# Reading a minibinder's interface with FabZ

The binder covers a patch of β-strands and adjoining loops on FabZ, the 3-hydroxyacyl-[acyl-carrier-protein] dehydratase of Levilactobacillus brevis. Structures and binding effects alike are computed rather than measured, and may be mistaken.

Target sequence: MSVLTAAEIMTLIPNRYPILFMDRVDELNPGESITCTKNVTINEEFFQGHFPGNPVMPGVLIIESLAQAASILILKSEQFQGETAYLGAIKQAKFRKVVRPGDVLSLYVEMVKQRSNMGTVKCTASVGEKVACSADLTFIVAAADDKI

Starting binder, 94 residues: SMYLIKLLKEFLQKVENGEMKKMSDLYGEFKRLINRAVADAGSQQEKEQIALDLGELANALLDYPDEDNLSKEEMDKVNRHIAEVLKRVIKKLQ

The predicted pose of the binder on its target:
């Protein structure tokens, strides 16, 4: 059973089509970990350019998907409510499997270090049991200045 | 950003003056720095750039344990490393 629907995700982060890469949150352990699902369909806008006649999900968009999942994990932490998480660095990114239309990405993010308003998350994107991408992301949290 | 460089130089000066006695002093000063820089930013793009500019410094700080019980010798080593990182970040932005 999903913890958050796509509609609920859109209340938490500002990302929208064509750069919103989570269809649901499957599990959320605040301050610890999150698991999300992205259905990779033939209808993704980015397949138009990557590549005509040979649709392959760009590795950088897999990283973006992981970063969006990380944003939810970080922002659902009680100490960071009302703030924005910024990506400061990507470390040790590895791409192990090509991701294509019809694949279902499982996006797993684990908080491994947190010091004040910064931290590191360990991220894994998988298709079934096969790891497609792994990376460590450095985040920095600061006050949001969006007035809605 | 000229303001970010100013804030980084202030942080460096505090480190070189021996004001950072424990790890939480460094984390607190980093938090103060990013919040002031982001508050001064005029756009979301500037805020995102500030976070990228500070990524190396954040990584350096994250490599240390979240402990305030480091010895003076250990803190001196940390402060020398962080000062080196701050100088490198400042140079890269100038």
């Amino acid at each position: 059973m999903s913890v958050l629907t796509a509609a609920e995700i859109m209340t938490l982060i500002p990302n929208r089509y064509p750069i919103l890469f989570m269809d649901r949150v499957d599990e959320l352990n605040p301050g610890e970990s999150i698991t999300c699902t992205k259905n990779v369909t033939i209808n993704e806008e980015f397949f138009q350019g990557h590549f005509p006649g040979n649709p392959v999900m760009p590795g950088v968009l897999i990283i973006e998907s992981l970063a969006q999942a990380a944003s939810i994990l970080i922002l659902k932490s009680e100490q960071f409510q009302g703030e924005t998480a910024y990506l400061g660095a990507i470390k040790q990114a590895k791409f192990r499997k090509v991701v294509r239309p019809g694949d279902v990405l499982s996006l797993y993010v684990e908080m491994v270090k947190q010091r004040s308003n910064m931290g590191t998350v360990k991220c894994t994107a998988s298709v079934g049991e096969k790891v497609a991408c792994s990376a460590d992301l450095t985040f920095i949290v600061a006050a949001a200045d969006d007035k809605i | 950003s000229m303001y970010l460089i100013k804030l980084l130089k202030e942080f460096l000066q505090k480190v070189e003056n021996g004001e950072m006695k424990k790890m939480s002093d460094l984390y607190g000063e980093f938090k103060r720095l990013i919040n002031r820089a982001v508050a001064d930013a005029g756009s979301q793009q500037e805020k995102e750039q500030i976070a990228l500019d500070l990524g190396e410094l954040a990584n350096a700080l994250l490599d240390y344990p979240d402990e305030d019980n480091l010895s003076k010798e250990e803190m001196d080593k940390v402060n020398r490393h962080i000062a080196e990182v701050l100088k490198r970040v400042i140079k890269k932005l100038q």

The target offers hydrophobic Met118 and Ile140, aromatic Tyr86, and positively charged Lys113 and Arg115. The binder faces them with helices 2 and 3. Each step makes one mutation in the incumbent, the best binder so far, and is judged against it.

## Step 1: K47F

Q: Does K47F bring about stronger predicted binding than the starting design's?

A: No, predicted binding weakens. Lys47 on helix 3 rests against target Tyr86. Phenylalanine keeps that contact and reaches target Ala142 too, so the position may prefer a flexible, charged side chain to added hydrophobic contact.

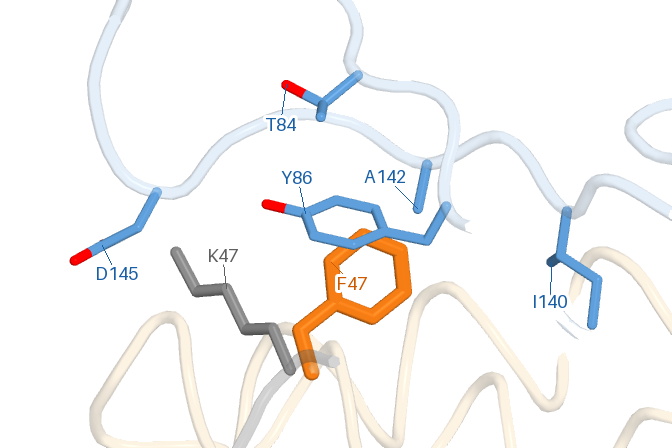
K47F near target Tyr86 and Ala142, with the old side chain gray, the new one orange and target residues blue. Each close-up shows one of several predicted models, with close polar atoms joined by dashes; the text follows the consensus of the predictions, so the two can differ.

## Step 2: L62D

Q: Will L62D let the binder engage the target more strongly?

A: No, far less strongly, by prediction. Leu62 on helix 3 nestles against target Arg115, Met118 and Gly119. With aspartate, the binder cannot be placed reliably. Burying a charge probably costs too much, even beside basic residues.

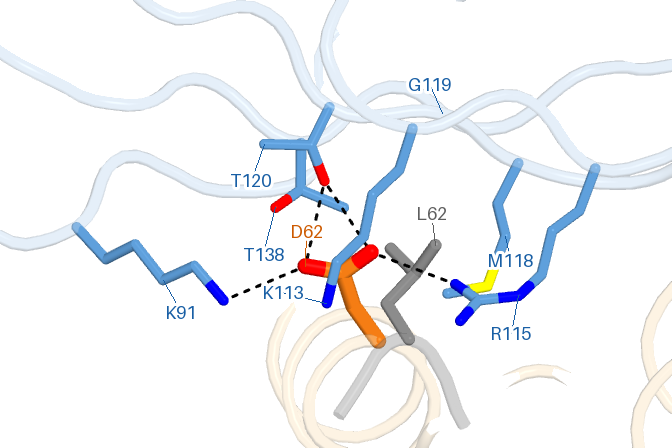
L62D near target Lys113, Arg115, Met118 and Gly119.

## Step 3: F30L

Q: Can you tell me whether binding gets worse or better with F30L?

A: Worse, the prediction says. Phe30 on helix 2 spans target Met118 and Ile140, whereas leucine reaches only Met118. That shorter reach seems to outweigh a new salt bridge from binder Asp63 to target Lys91.

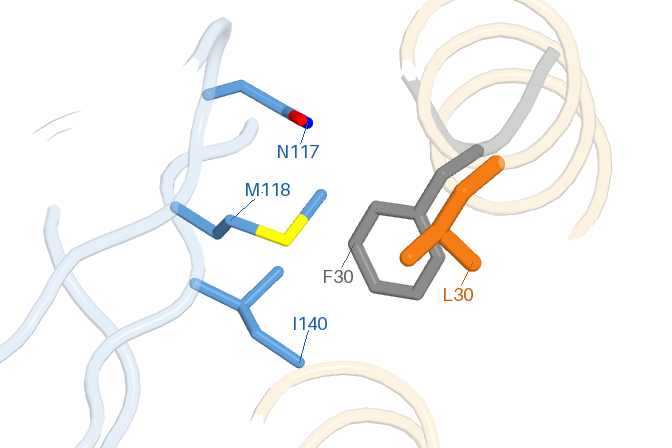
F30L near target Asn117, Met118 and Ile140.

## Step 4: M23V

Q: Does M23V bring about stronger binding than the incumbent's?

A: Yes, stronger binding is predicted, and M23V is carried forward. Neither side chain at this helix 2 position steadily touches the target. Elsewhere, binder Tyr27 gains contact with target Ser116, and binder Ala58 with target Met118. The backbone hydrogen bond of binder Leu62 moves from target Lys113 to Arg115, which binder Tyr64 and Asp66 release. Valine may act indirectly, by changing how the helices settle.

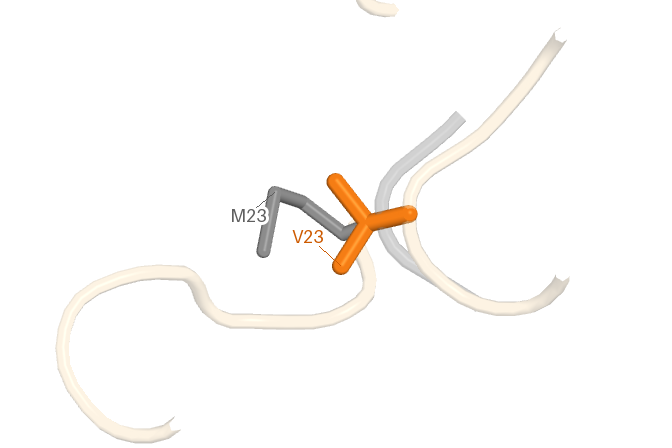
M23V, with no target residue close enough to draw.

## Step 5: Y27F

Q: Will Y27F let the binder hold the target more strongly?

A: No, less strongly, as modelled. Both rings, on helix 2, lie against target Arg115, Ser116 and Met118. Among shifts nearby, binder Ala58 loses target Met118 and binder Pro65 loses target Arg115. The hydroxyl may help seat the binder along this polar edge.

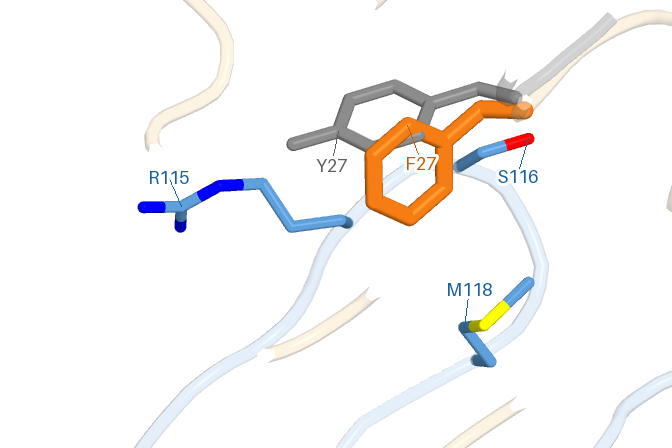
Y27F near target Arg115, Ser116 and Met118.

## Step 6: K47R

Q: Does binding get worse or better with K47R?

A: Most likely neither: the prediction is about level, and Lys47 stays. Arginine keeps the positive charge and the contact with target Tyr86, and also touches target Asp145, to no evident benefit.

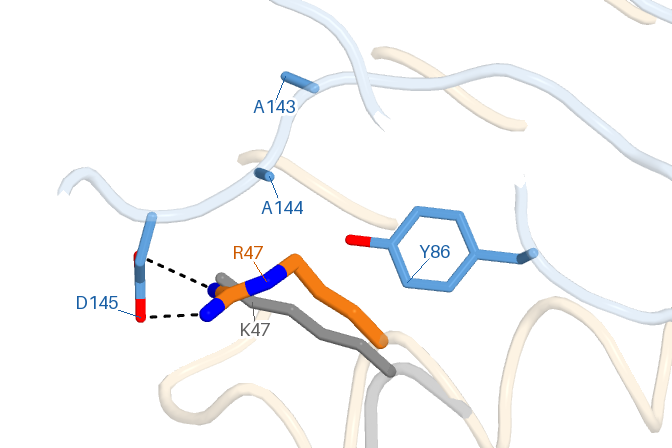
K47R near target Tyr86 and Asp145.

## Step 7: I34V

Q: Does I34V bring about stronger binding?

A: Yes, computed binding strengthens, and I34V joins M23V in the incumbent. Both side chains meet target Ile140 from helix 2, so the contacts do not explain the gain. Perhaps valine, one carbon smaller, fits more comfortably.

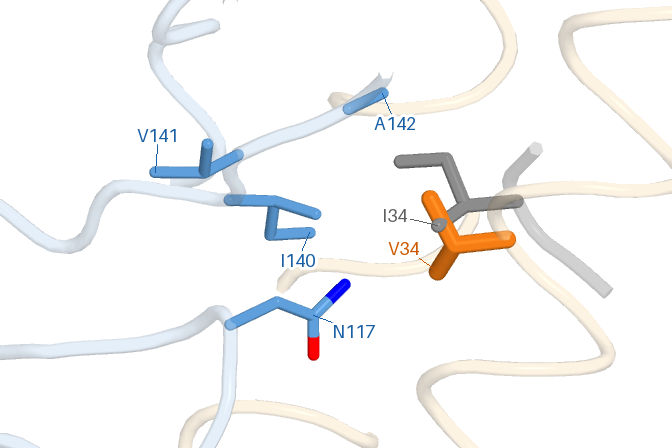
I34V near target Ile140, Val141 and Ala142.

## Step 8: G55S

Q: Will G55S let the binder engage FabZ more strongly?

A: No, it is expected to bind far less strongly. Gly55 on helix 3 only grazes target Gly88 and Ile140. Serine presses on Gly88 and hydrogen-bonds to its backbone, while binder Asn35 gains contact with target Ala143. Even so, helix and strand probably run too close here to welcome a side chain.

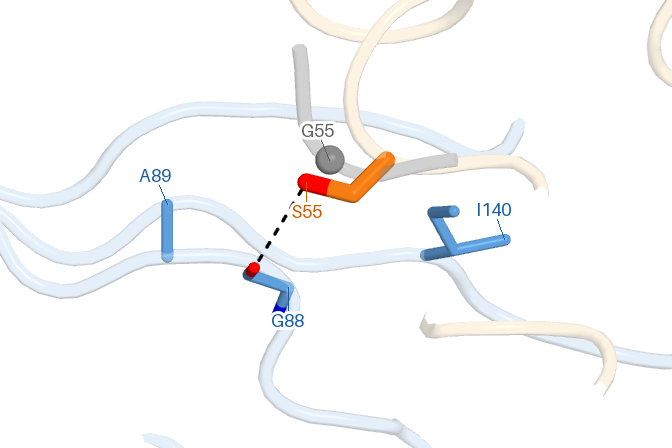
G55S near target Gly88, Ala89 and Ile140.

## Step 9: D63A

Q: Can you tell me whether D63A makes binding worse or better?

A: Worse, by prediction. Asp63 on helix 3 forms a salt bridge with target Lys113, which alanine merely brushes. Contacts of binder Tyr27 and Leu62 also shift, but the lost charge pair is the likeliest cause.

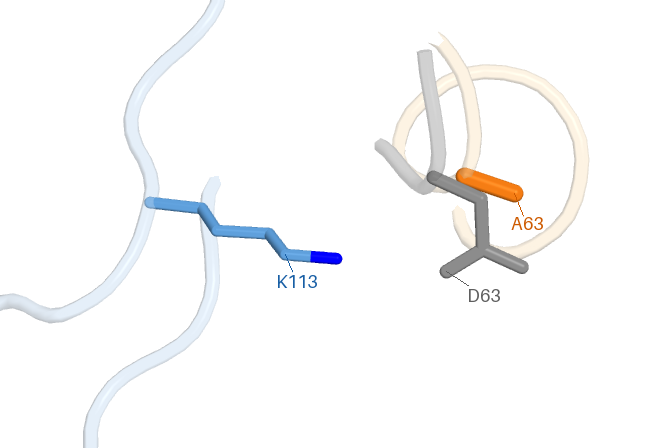
D63A near target Lys113.

## Step 10: L61N

Q: Does L61N give stronger binding than the incumbent's?

A: No, modelled binding weakens. Leucine and asparagine both touch target Met118 from helix 3, and contacts around target Arg115 rearrange. A polar amide is presumably a poorer partner for methionine's greasy side chain.

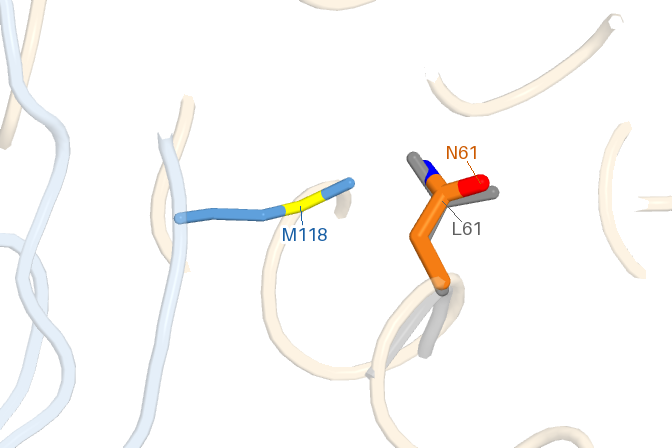
L61N near target Met118.

## Step 11: A51F

Q: Will A51F let the binder grip the target more strongly?

A: No, far less strongly, as computed. Ala51 on helix 3 sits against target Tyr86. Phenylalanine also reaches target Ile140 and Ala142, but binder Val38 loses Ala142 and binder Lys47 loses Tyr86. The ring appears to wedge its neighbours away.

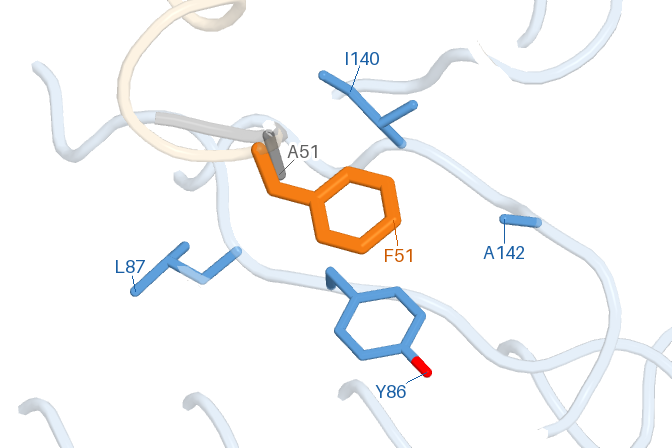
A51F near target Tyr86, Ile140 and Ala142.

## Step 12: K31N

Q: Is binding worse or better with K31N?

A: Worse, the prediction suggests. Lys31 on helix 2 lies along target Asn117, in a loop. Asparagine keeps that contact and adds a hydrogen bond, so the contacts leave the loss unexplained.

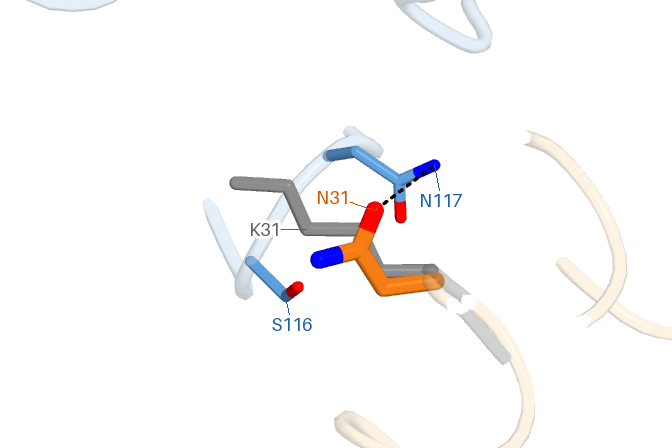
K31N near target Ser116 and Asn117.

## Step 13: L52A

Q: Does L52A bring about stronger binding?

A: Yes, stronger binding is predicted, and the incumbent takes on L52A. Leucine and alanine alike only skim target Leu87 and Gly88 from helix 3, so the contacts offer no explanation. Alanine favors helices and may remove unneeded bulk.

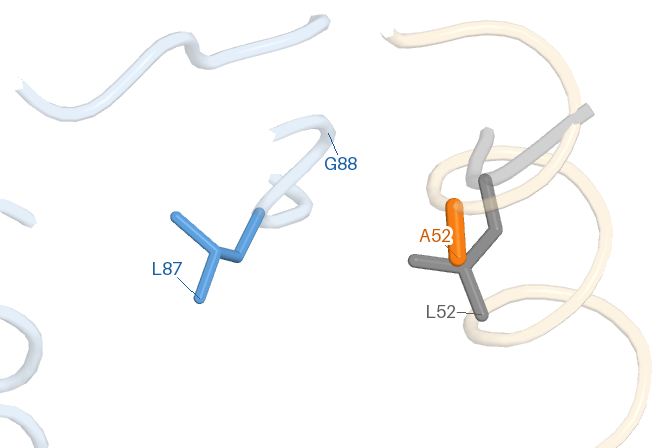
L52A near target Leu87 and Gly88.

## Step 14: L62Y

Q: Will L62Y let the binder engage the target more strongly?

A: No, predicted binding is far weaker. Compared with leucine, tyrosine trades target Met118 for Thr120, and binder Asp63 loses its salt bridge to target Lys113. Taken with L62D, this suggests a site suited to a medium-sized aliphatic side chain.

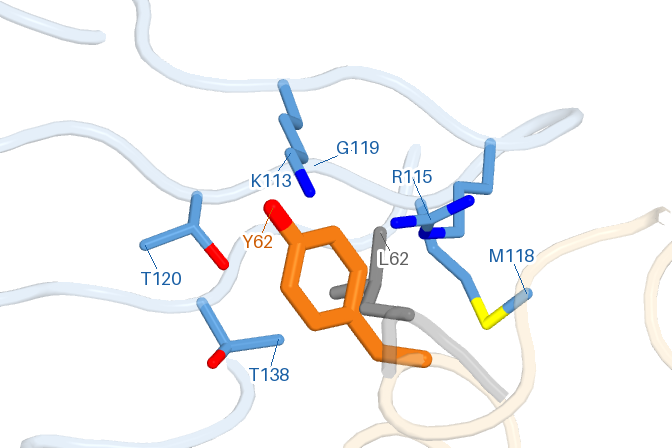
L62Y near target Lys113, Arg115, Met118 and Thr120.

## Step 15: K47R

Q: With Val34 and Ala52 now in the binder, does K47R make binding worse or better?

A: Most likely neither: predicted binding about matches the incumbent's, so Lys47 stays. Beyond lysine's contact with target Tyr86, arginine hydrogen-bonds to that residue and forms a salt bridge with target Asp145. These bonds may only repay the cost of displacing water.

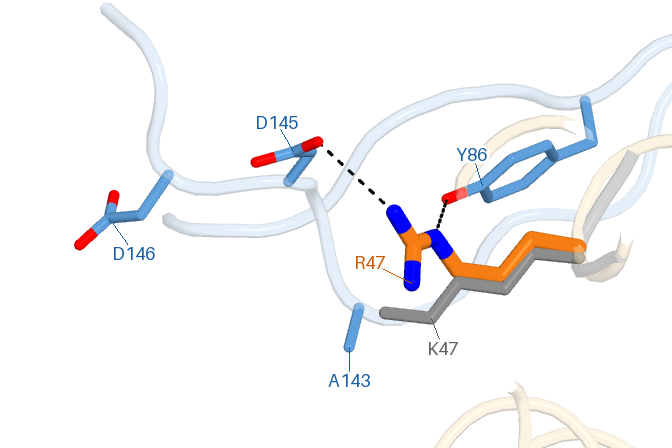
K47R near target Tyr86, Asp145 and Asp146.

## Step 16: E48W

Q: Does E48W bring about stronger binding than the incumbent's?

A: No, binding is expected to weaken. Glu48 on helix 3 leans on target Tyr86, and tryptophan does the same without finding another partner. The large ring may be left exposed where a charged group is more at home.

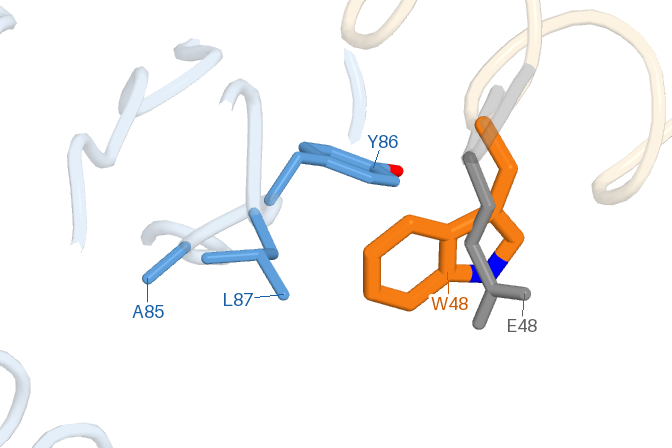
E48W near target Ala85, Tyr86 and Leu87.

## The design with M23V/I34V/L52A

The best design carries M23V/I34V/L52A. It is predicted to bind far better than the start, and its interface is modelled with confidence.

Final sequence: SMYLIKLLKEFLQKVENGEMKKVSDLYGEFKRLVNRAVADAGSQQEKEQIAADLGELANALLDYPDEDNLSKEEMDKVNRHIAEVLKRVIKKLQ

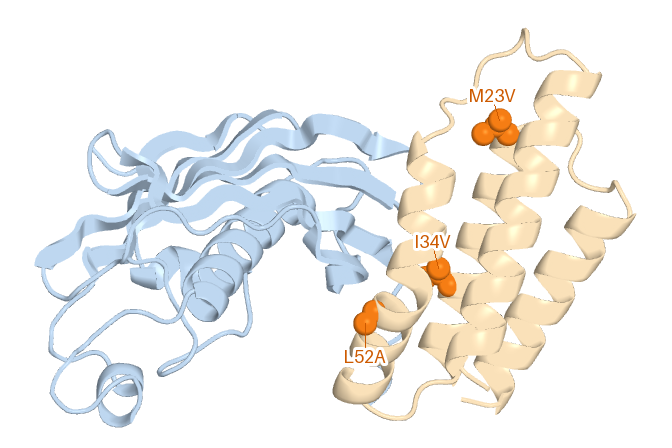
The whole final complex, target pale blue and binder pale orange, with the M23V/I34V/L52A side chains as orange spheres.

## What does this target want?

The predictions favor hydrophobic cover for target Met118 and Ile140: an aromatic ring at binder position 30, leucines at 61 and 62, and valine over isoleucine at 34. At the edge, they favor binder Tyr27 with its hydroxyl, Lys31 beside target Asn117, and binder Asp63 paired with target Lys113. Near target Tyr86, lysine or arginine at binder position 47 and glutamate at 48 fare better than the aromatics tried.

Where helix 3 passes target Tyr86 to Gly88, the predictions favor small binder residues: Ala51, Ala52 and Gly55. Away from direct contact, they prefer valine to methionine at 23. They most strongly disfavor phenylalanine at 51, serine at 55, and aspartate or tyrosine at 62. Here, an extra contact or hydrogen bond is no assurance of stronger predicted binding.